# Mutating a minibinder against an Acidithiobacillus Roadblock/LAMTOR2 protein

The target is a Roadblock/LAMTOR2 domain-containing protein from Acidithiobacillus: MFANDFQSHMNTLSVLSADAKVKGLISTDGLMLDADIMDDEDVFSTLLSLLASAAGKVGQINQLGALSQIKISLAQGDINIIPLDNDILGFFIVTSQ

Its site comprises a loop from Thr28 to Leu31, an acidic patch (Asp40, Glu41, Asp42) and a largely uncharged helical surface from Val43 to Val58.

The starting binder has 63 residues and faces this site with two helices: SLGLTPEEKAARAQQVIDEGVAELRVPSARKRAPGASGEERERADSEMRAIVKKMVDAFDPLL

The predicted pose of the binder on its target:
Amino acid sequence: MFANDFQSHMNTLSVLSADAKVKGLISTDGLMLDADIMDDEDVFSTLLSLLASAAGKVGQINQLGALSQIKISLAQGDINIIPLDNDILGFFIVTSQ
Amino acid sequence: SLGLTPEEKAARAQQVIDEGVAELRVPSARKRAPGASGEERERADSEMRAIVKKMVDAFDPLL
């Protein structure tokens, strides 16, 4: 069932970052599919999906192939976005200590 | 692509973001309301997907 697919993707994110404070799945059309609790989830998922769309287009324009990862480096941590399936983006957030 | 200066493109990009975020408030609140039905959540999801698509479509010509 599709719920088992989400768990497999969440396991993948856990392997990619054991130190992640927050992780989740976003549909490429902007909906939060599964995530740890966070504020403003729908604004967050919308903005990450827009960013992934733009990054993919930039890669296409430069003939660099499909998007593989975005890392947003911020003063207090990083947000990572990883395409996991045709319609699913994974994300995880690592805070700086 | 639109004949805009870089400054005008940046202003339009910010406007797309600000307007889209503002439009999300109503469907997001309906989806997250305690006791929202499955049907209410599905309608809210459809509205939010439409907003995201509109943002993507408005943003693409600025790239």
């Amino acid at each position: 069932m599709f719920a088992n697919d989400f768990q497999s993707h969440m396991n993948t994110l856990s392997v990619l970052s054991a130190d992640a404070k927050v992780k989740g799945l976003i549909s490429t059309d902007g909906l939060m599919l599964d995530a740890d609790i966070m504020d403003d989830e729908d604004v967050f998922s919308t903005l990450l999906s827009l960013l992934a769309s733009a990054a993919g287009k930039v890669g296409q324009i430069n003939q660099l192939g499909a998007l593989s990862q975005i890392k947003i480096s911020l003063a207090q941590g990083d947000i990572n976005i990883i395409p996991l399936d045709n319609d699913i983006l994974g994300f995880f957030i690592v805070t700086s200590q | 692509s639109l004949g805009l200066t870089p400054e005008e493109k940046a202003a339009r990009a910010q406007q797309v973001i600000d307007e889209g975020v503002a439009e999300l408030r109503v469907p997001s609140a309906r989806k997250r309301a305690p006791g929202a039905s499955g049907e209410e959540r599905e309608r809210a999801d459809s509205e939010m997907r439409a907003i995201v698509k509109k943002m993507v479509d408005a943003f693409d010509p600025l790239l």

All structures and outcomes here are computational predictions, with no laboratory measurement behind them. Each candidate carries binder mutations made on the reference, the best design so far, and is compared with it.

## 1. M48L and F59M

Q: Are M48L and F59M a help, a hindrance, or neither for binding?

A: A predicted hindrance. On the binder's second helix, Met48 rests against target Leu31 and Asp42, and Phe59 against target Leu50 and Ala54. The candidate cannot be placed reliably, so its contacts offer no explanation.

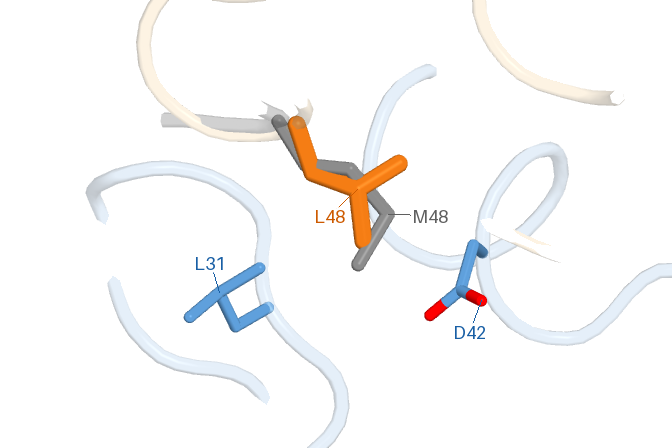
M48L beside target Leu31 and Asp42, with the old side chain gray, the new one orange and target residues blue. Only one of the repeated predictions is pictured each time, with dashes for its possible hydrogen bonds; only those that persist from model to model count as bonds in the text.

## 2. S28Y and R32Y

Q: With S28Y and R32Y, would binding suffer?

A: Yes, predicted binding suffers. On the binder's first helix, Ser28 hydrogen-bonds to target Asp42, and Arg32 forms salt bridges with target Glu41 and Asp42. Two bulky rings may fit poorly here, though their placement is uncertain.

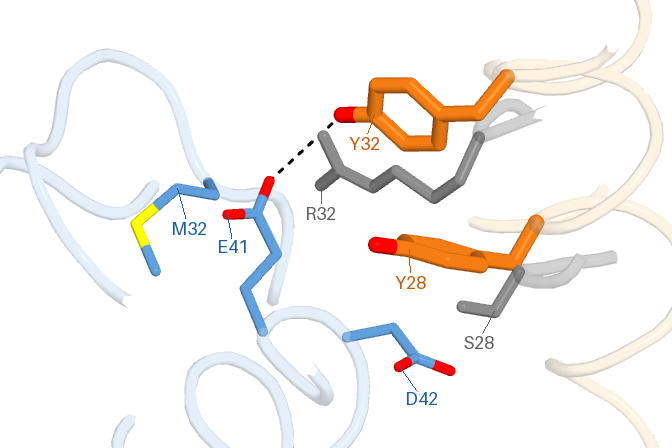
R32Y and S28Y near target Met32, Glu41 and Asp42.

## 3. R32M and M55F

Q: Would R32M and M55F make the complex more or less stable?

A: Less stable, as modelled. Methionine cannot make binder Arg32's salt bridges, and phenylalanine adds bulk where binder Met55 meets target Thr46. No dependable arrangement emerges, and either mutation could be responsible.

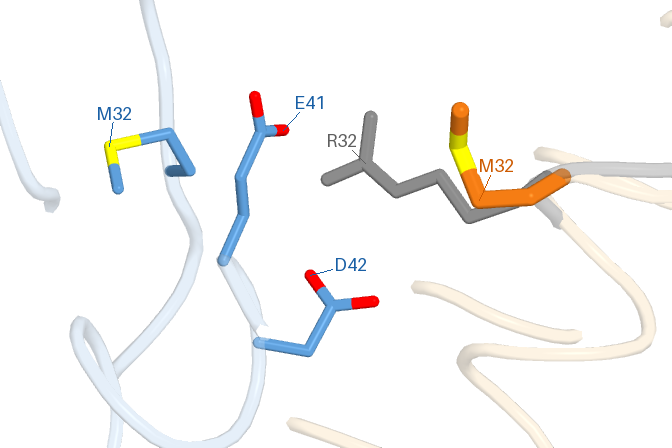
R32M, laid onto the reference's pose, near target Met32, Glu41 and Asp42.

## 4. R32N and V52H

Q: What is the verdict on R32N with V52H?

A: A large help to predicted binding, and this candidate becomes the reference. Binder Asn32 trades the salt bridges for a hydrogen bond to target Asp42. On the second helix, His52 keeps valine's contacts with target Asp29, Gly30 and Thr46, and adds hydrogen bonds to the target's Ser49 and Asp29 backbone. Binder Asp60 stops resting against target Lys57. Linking the target's loop and helix plausibly explains the gain, but neither mutation is tested alone.

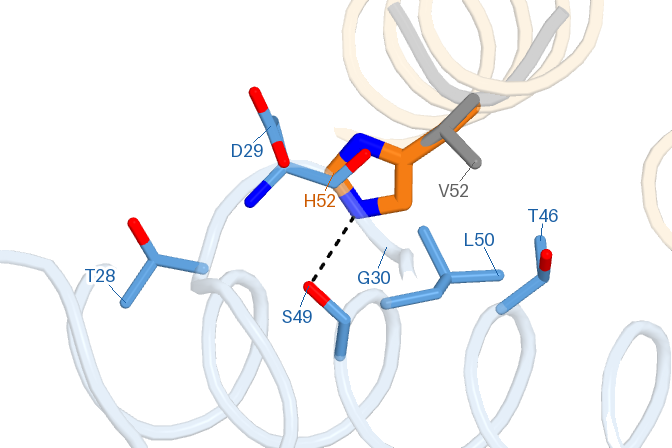
V52H among target Asp29, Gly30, Thr46 and Ser49.

## 5. H52Y

Q: If H52Y is made, does binding suffer?

A: Yes, it is expected to. Tyrosine hydrogen-bonds to the target backbone at Thr28 and Ser49 and reaches Leu50, but loses histidine's bond to Asp29. Binder Met55 and Leu63 lose touch with target Leu50 and Val58, respectively, suggesting that the larger ring disturbs packing farther along.

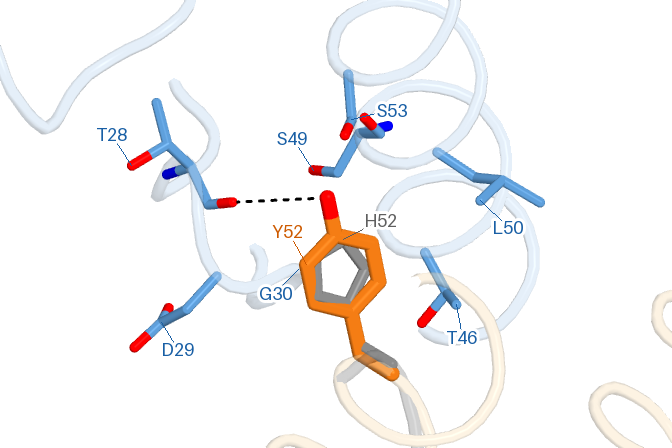
H52Y among target Thr28, Asp29, Ser49 and Leu50.

## 6. L24M and V56I

Q: Is the complex more or less stable with L24M and V56I?

A: Far less stable, by prediction. In the reference, first-helix Leu24 lies against target Val43 and Thr46, while second-helix Val56 only grazes target Leu50 and Ser53. Both mutations preserve hydrophobicity, and without a trustworthy structure the large drop stays unexplained.

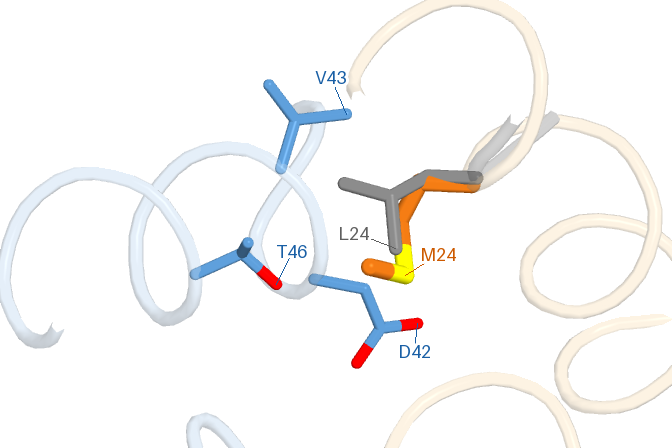
L24M beside target Asp42, Val43 and Thr46.

## 7. M48K

Q: Does M48K help binding, hinder it, or neither?

A: It greatly hinders predicted binding. Lysine keeps methionine's contacts with target Leu31 and Asp42 and even adds a salt bridge to the latter. Contacts alone do not explain this; partly burying a charge beside leucine may cost more than the bridge returns.

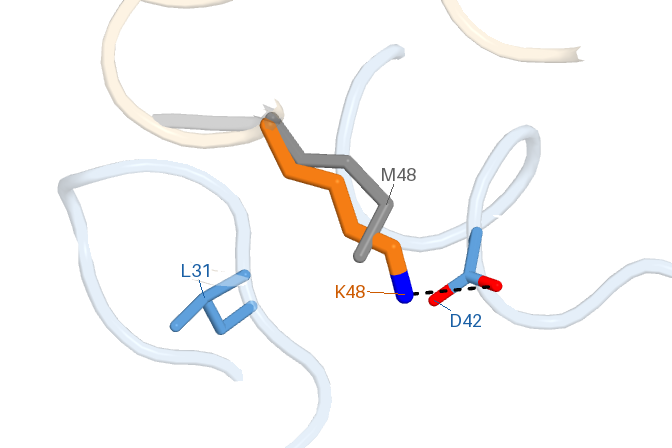
M48K beside target Leu31 and Asp42.

## 8. R49M and H52N

Q: Would binding suffer under R49M and H52N?

A: Yes, predicted binding suffers badly. Methionine cannot form the salt bridge from binder Arg49 to target Asp29, and asparagine may be too short to span histidine's partners. Both reasons are inferences, since the candidate's position is unresolved.

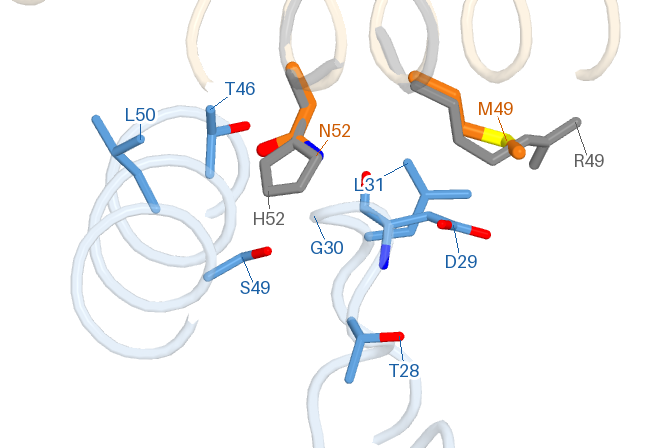
H52N and R49M near target Asp29, Leu31, Thr46 and Ser49.

## 9. R49I and F59L

Q: Do R49I and F59L raise or lower the complex's stability?

A: They lower its computed stability. Binder Ile49 still touches target Asp29 and Leu31 but has no salt bridge. Binder Leu59 only brushes target Leu50 and loses Ala54. Other packing shifts too, and a new salt bridge from binder Arg25 to target Asp40 apparently cannot compensate.

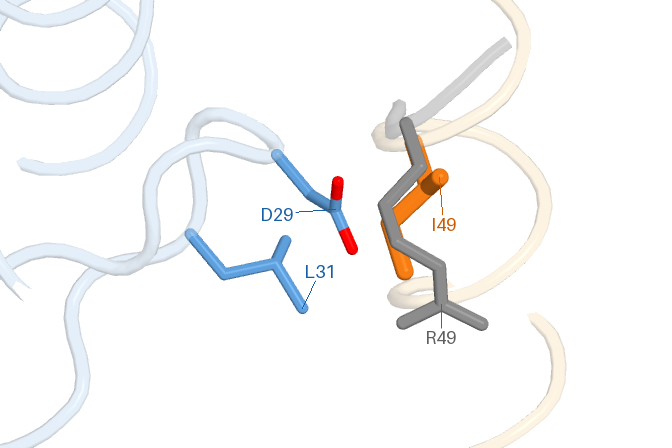
R49I beside target Asp29 and Leu31.

## 10. H52F and D60E

Q: Are H52F and D60E a help or a hindrance?

A: A hindrance to modelled binding. Phenylalanine adds contact with target Thr28 and Leu50 but cannot make histidine's hydrogen bonds, and binder Met55 and Leu63 lose the same contacts as with tyrosine. Binder position 60 only skims target Ser53 with either side chain.

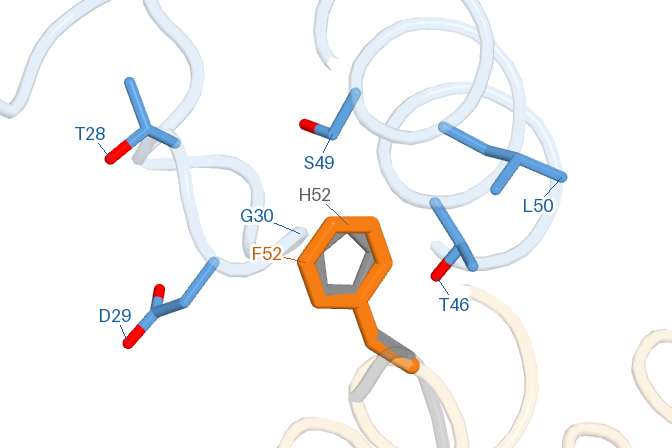
H52F among target Thr28, Asp29, Ser49 and Leu50.

## 11. Q15E and H52F

Q: Does binding suffer when Q15E accompanies H52F?

A: Yes, predicted binding weakens. Binder position 15, on the first helix, has no lasting target contact before or after. Binder Arg25 gains a salt bridge to target Asp40, but histidine's hydrogen bonds are again missing, the likelier cause.

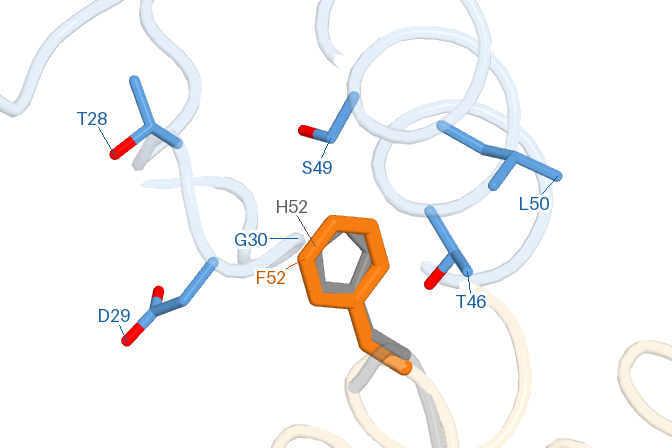
H52F near target Asp29, Gly30, Thr46 and Ser49.

## 12. D45Y and H52P

Q: Would D45Y and H52P leave the complex more or less stable?

A: Much less stable, as computed. Second-helix Asp45 touches target Leu31 in the reference, but the candidate has no reliable placement. Proline lacks histidine's hydrogen-bonding groups and may also distort the helix.

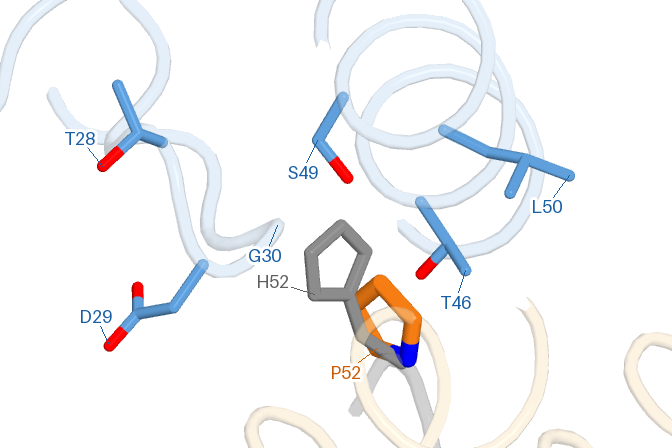
H52P near target Asp29, Gly30, Thr46 and Ser49.

## 13. D45K

Q: What is the verdict on D45K?

A: A help to predicted binding, so D45K joins the reference. Lysine touches target Leu31 as aspartate does, while binder Lys31 gains salt bridges to target Glu41 and Asp42. Swapping a negative charge for a positive one probably suits this acidic site.

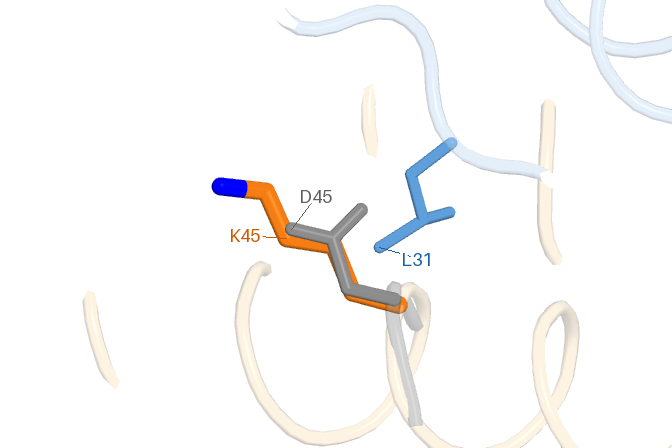
D45K beside target Leu31.

## 14. L24V and N32H

Q: If L24V and N32H go in, does binding suffer?

A: No, predicted binding improves, and both carry forward. Binder Val24 keeps leucine's contacts with target Val43 and Thr46 and adds Asp42. Binder Asn32 by now hardly reaches target Asp42, whereas histidine rests against target Glu41 and hydrogen-bonds to it. Binder Arg25 also engages target Asp40 and Val43. The first helix may sit more snugly, though the mutations' effects cannot be separated.

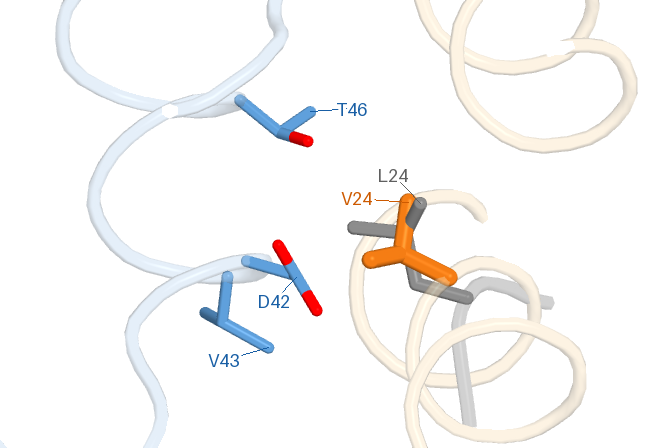
L24V beside target Asp42, Val43 and Thr46.

## 15. R49Q

Q: Is the complex more or less stable with R49Q?

A: About equally stable in the prediction, so the reference keeps Arg49. Glutamine retains contact with target Asp29 and Leu31, and its hydrogen bond to Asp29 seems to substitute for the salt bridge.

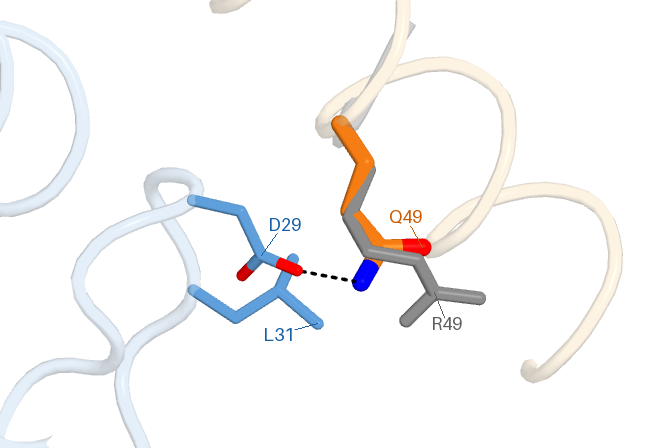
R49Q beside target Asp29 and Leu31.

## 16. K45Y and H52P

Q: Do K45Y and H52P help or hinder?

A: They strongly hinder predicted binding. Tyrosine still touches target Leu31 but removes a positive charge. Proline touches target Thr46 and Ser49, giving up the loop contacts and hydrogen bonds. Binder His32, Met55 and Phe59 also lose packing. These losses apparently outweigh a salt bridge gained between binder Asp60 and target Lys57.

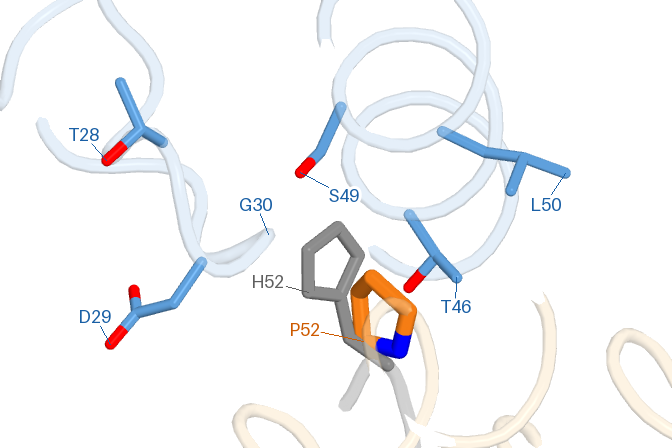
H52P among target Asp29, Gly30, Thr46 and Ser49.

## What this target wants

The best design is candidate 14, predicted to bind far better than the start, from which it differs by L24V, R32H, D45K and V52H: SLGLTPEEKAARAQQVIDEGVAEVRVPSARKHAPGASGEERERAKSEMRAIHKKMVDAFDPLL

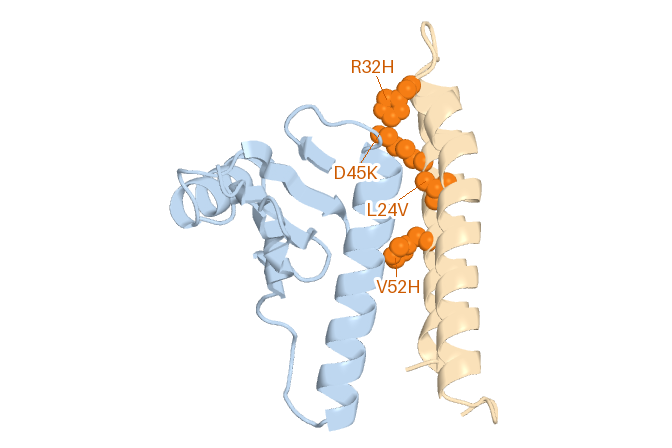
The final complex, with the target pale blue, the binder pale orange and side chains that differ from the start as orange spheres.

The predictions favor histidine at binder position 52, hydrogen-bonded to the target's Asp29 backbone and Ser49. Every candidate replacing it fares worse, though only tyrosine is tested alone. Near the target's loop, they favor lysine over aspartate at binder position 45, and arginine or glutamine at 49 as a partner for target Asp29.

Facing the acidic patch, the favored design offers positive or hydrogen-bonding side chains: Arg25, Ser28, Lys31 and His32. Its hydrophobic Val21, Val24, Met55, Phe59 and Leu63 cover the helical surface, while Met48 lies against target Leu31.

The predictions argue against lysine at binder position 48, even with its extra salt bridge, and against larger rings or proline at 52. More tentatively, since the evidence comes from paired mutations, they discourage replacing binder Phe59 with a smaller side chain or placing tyrosines at 28 and 32.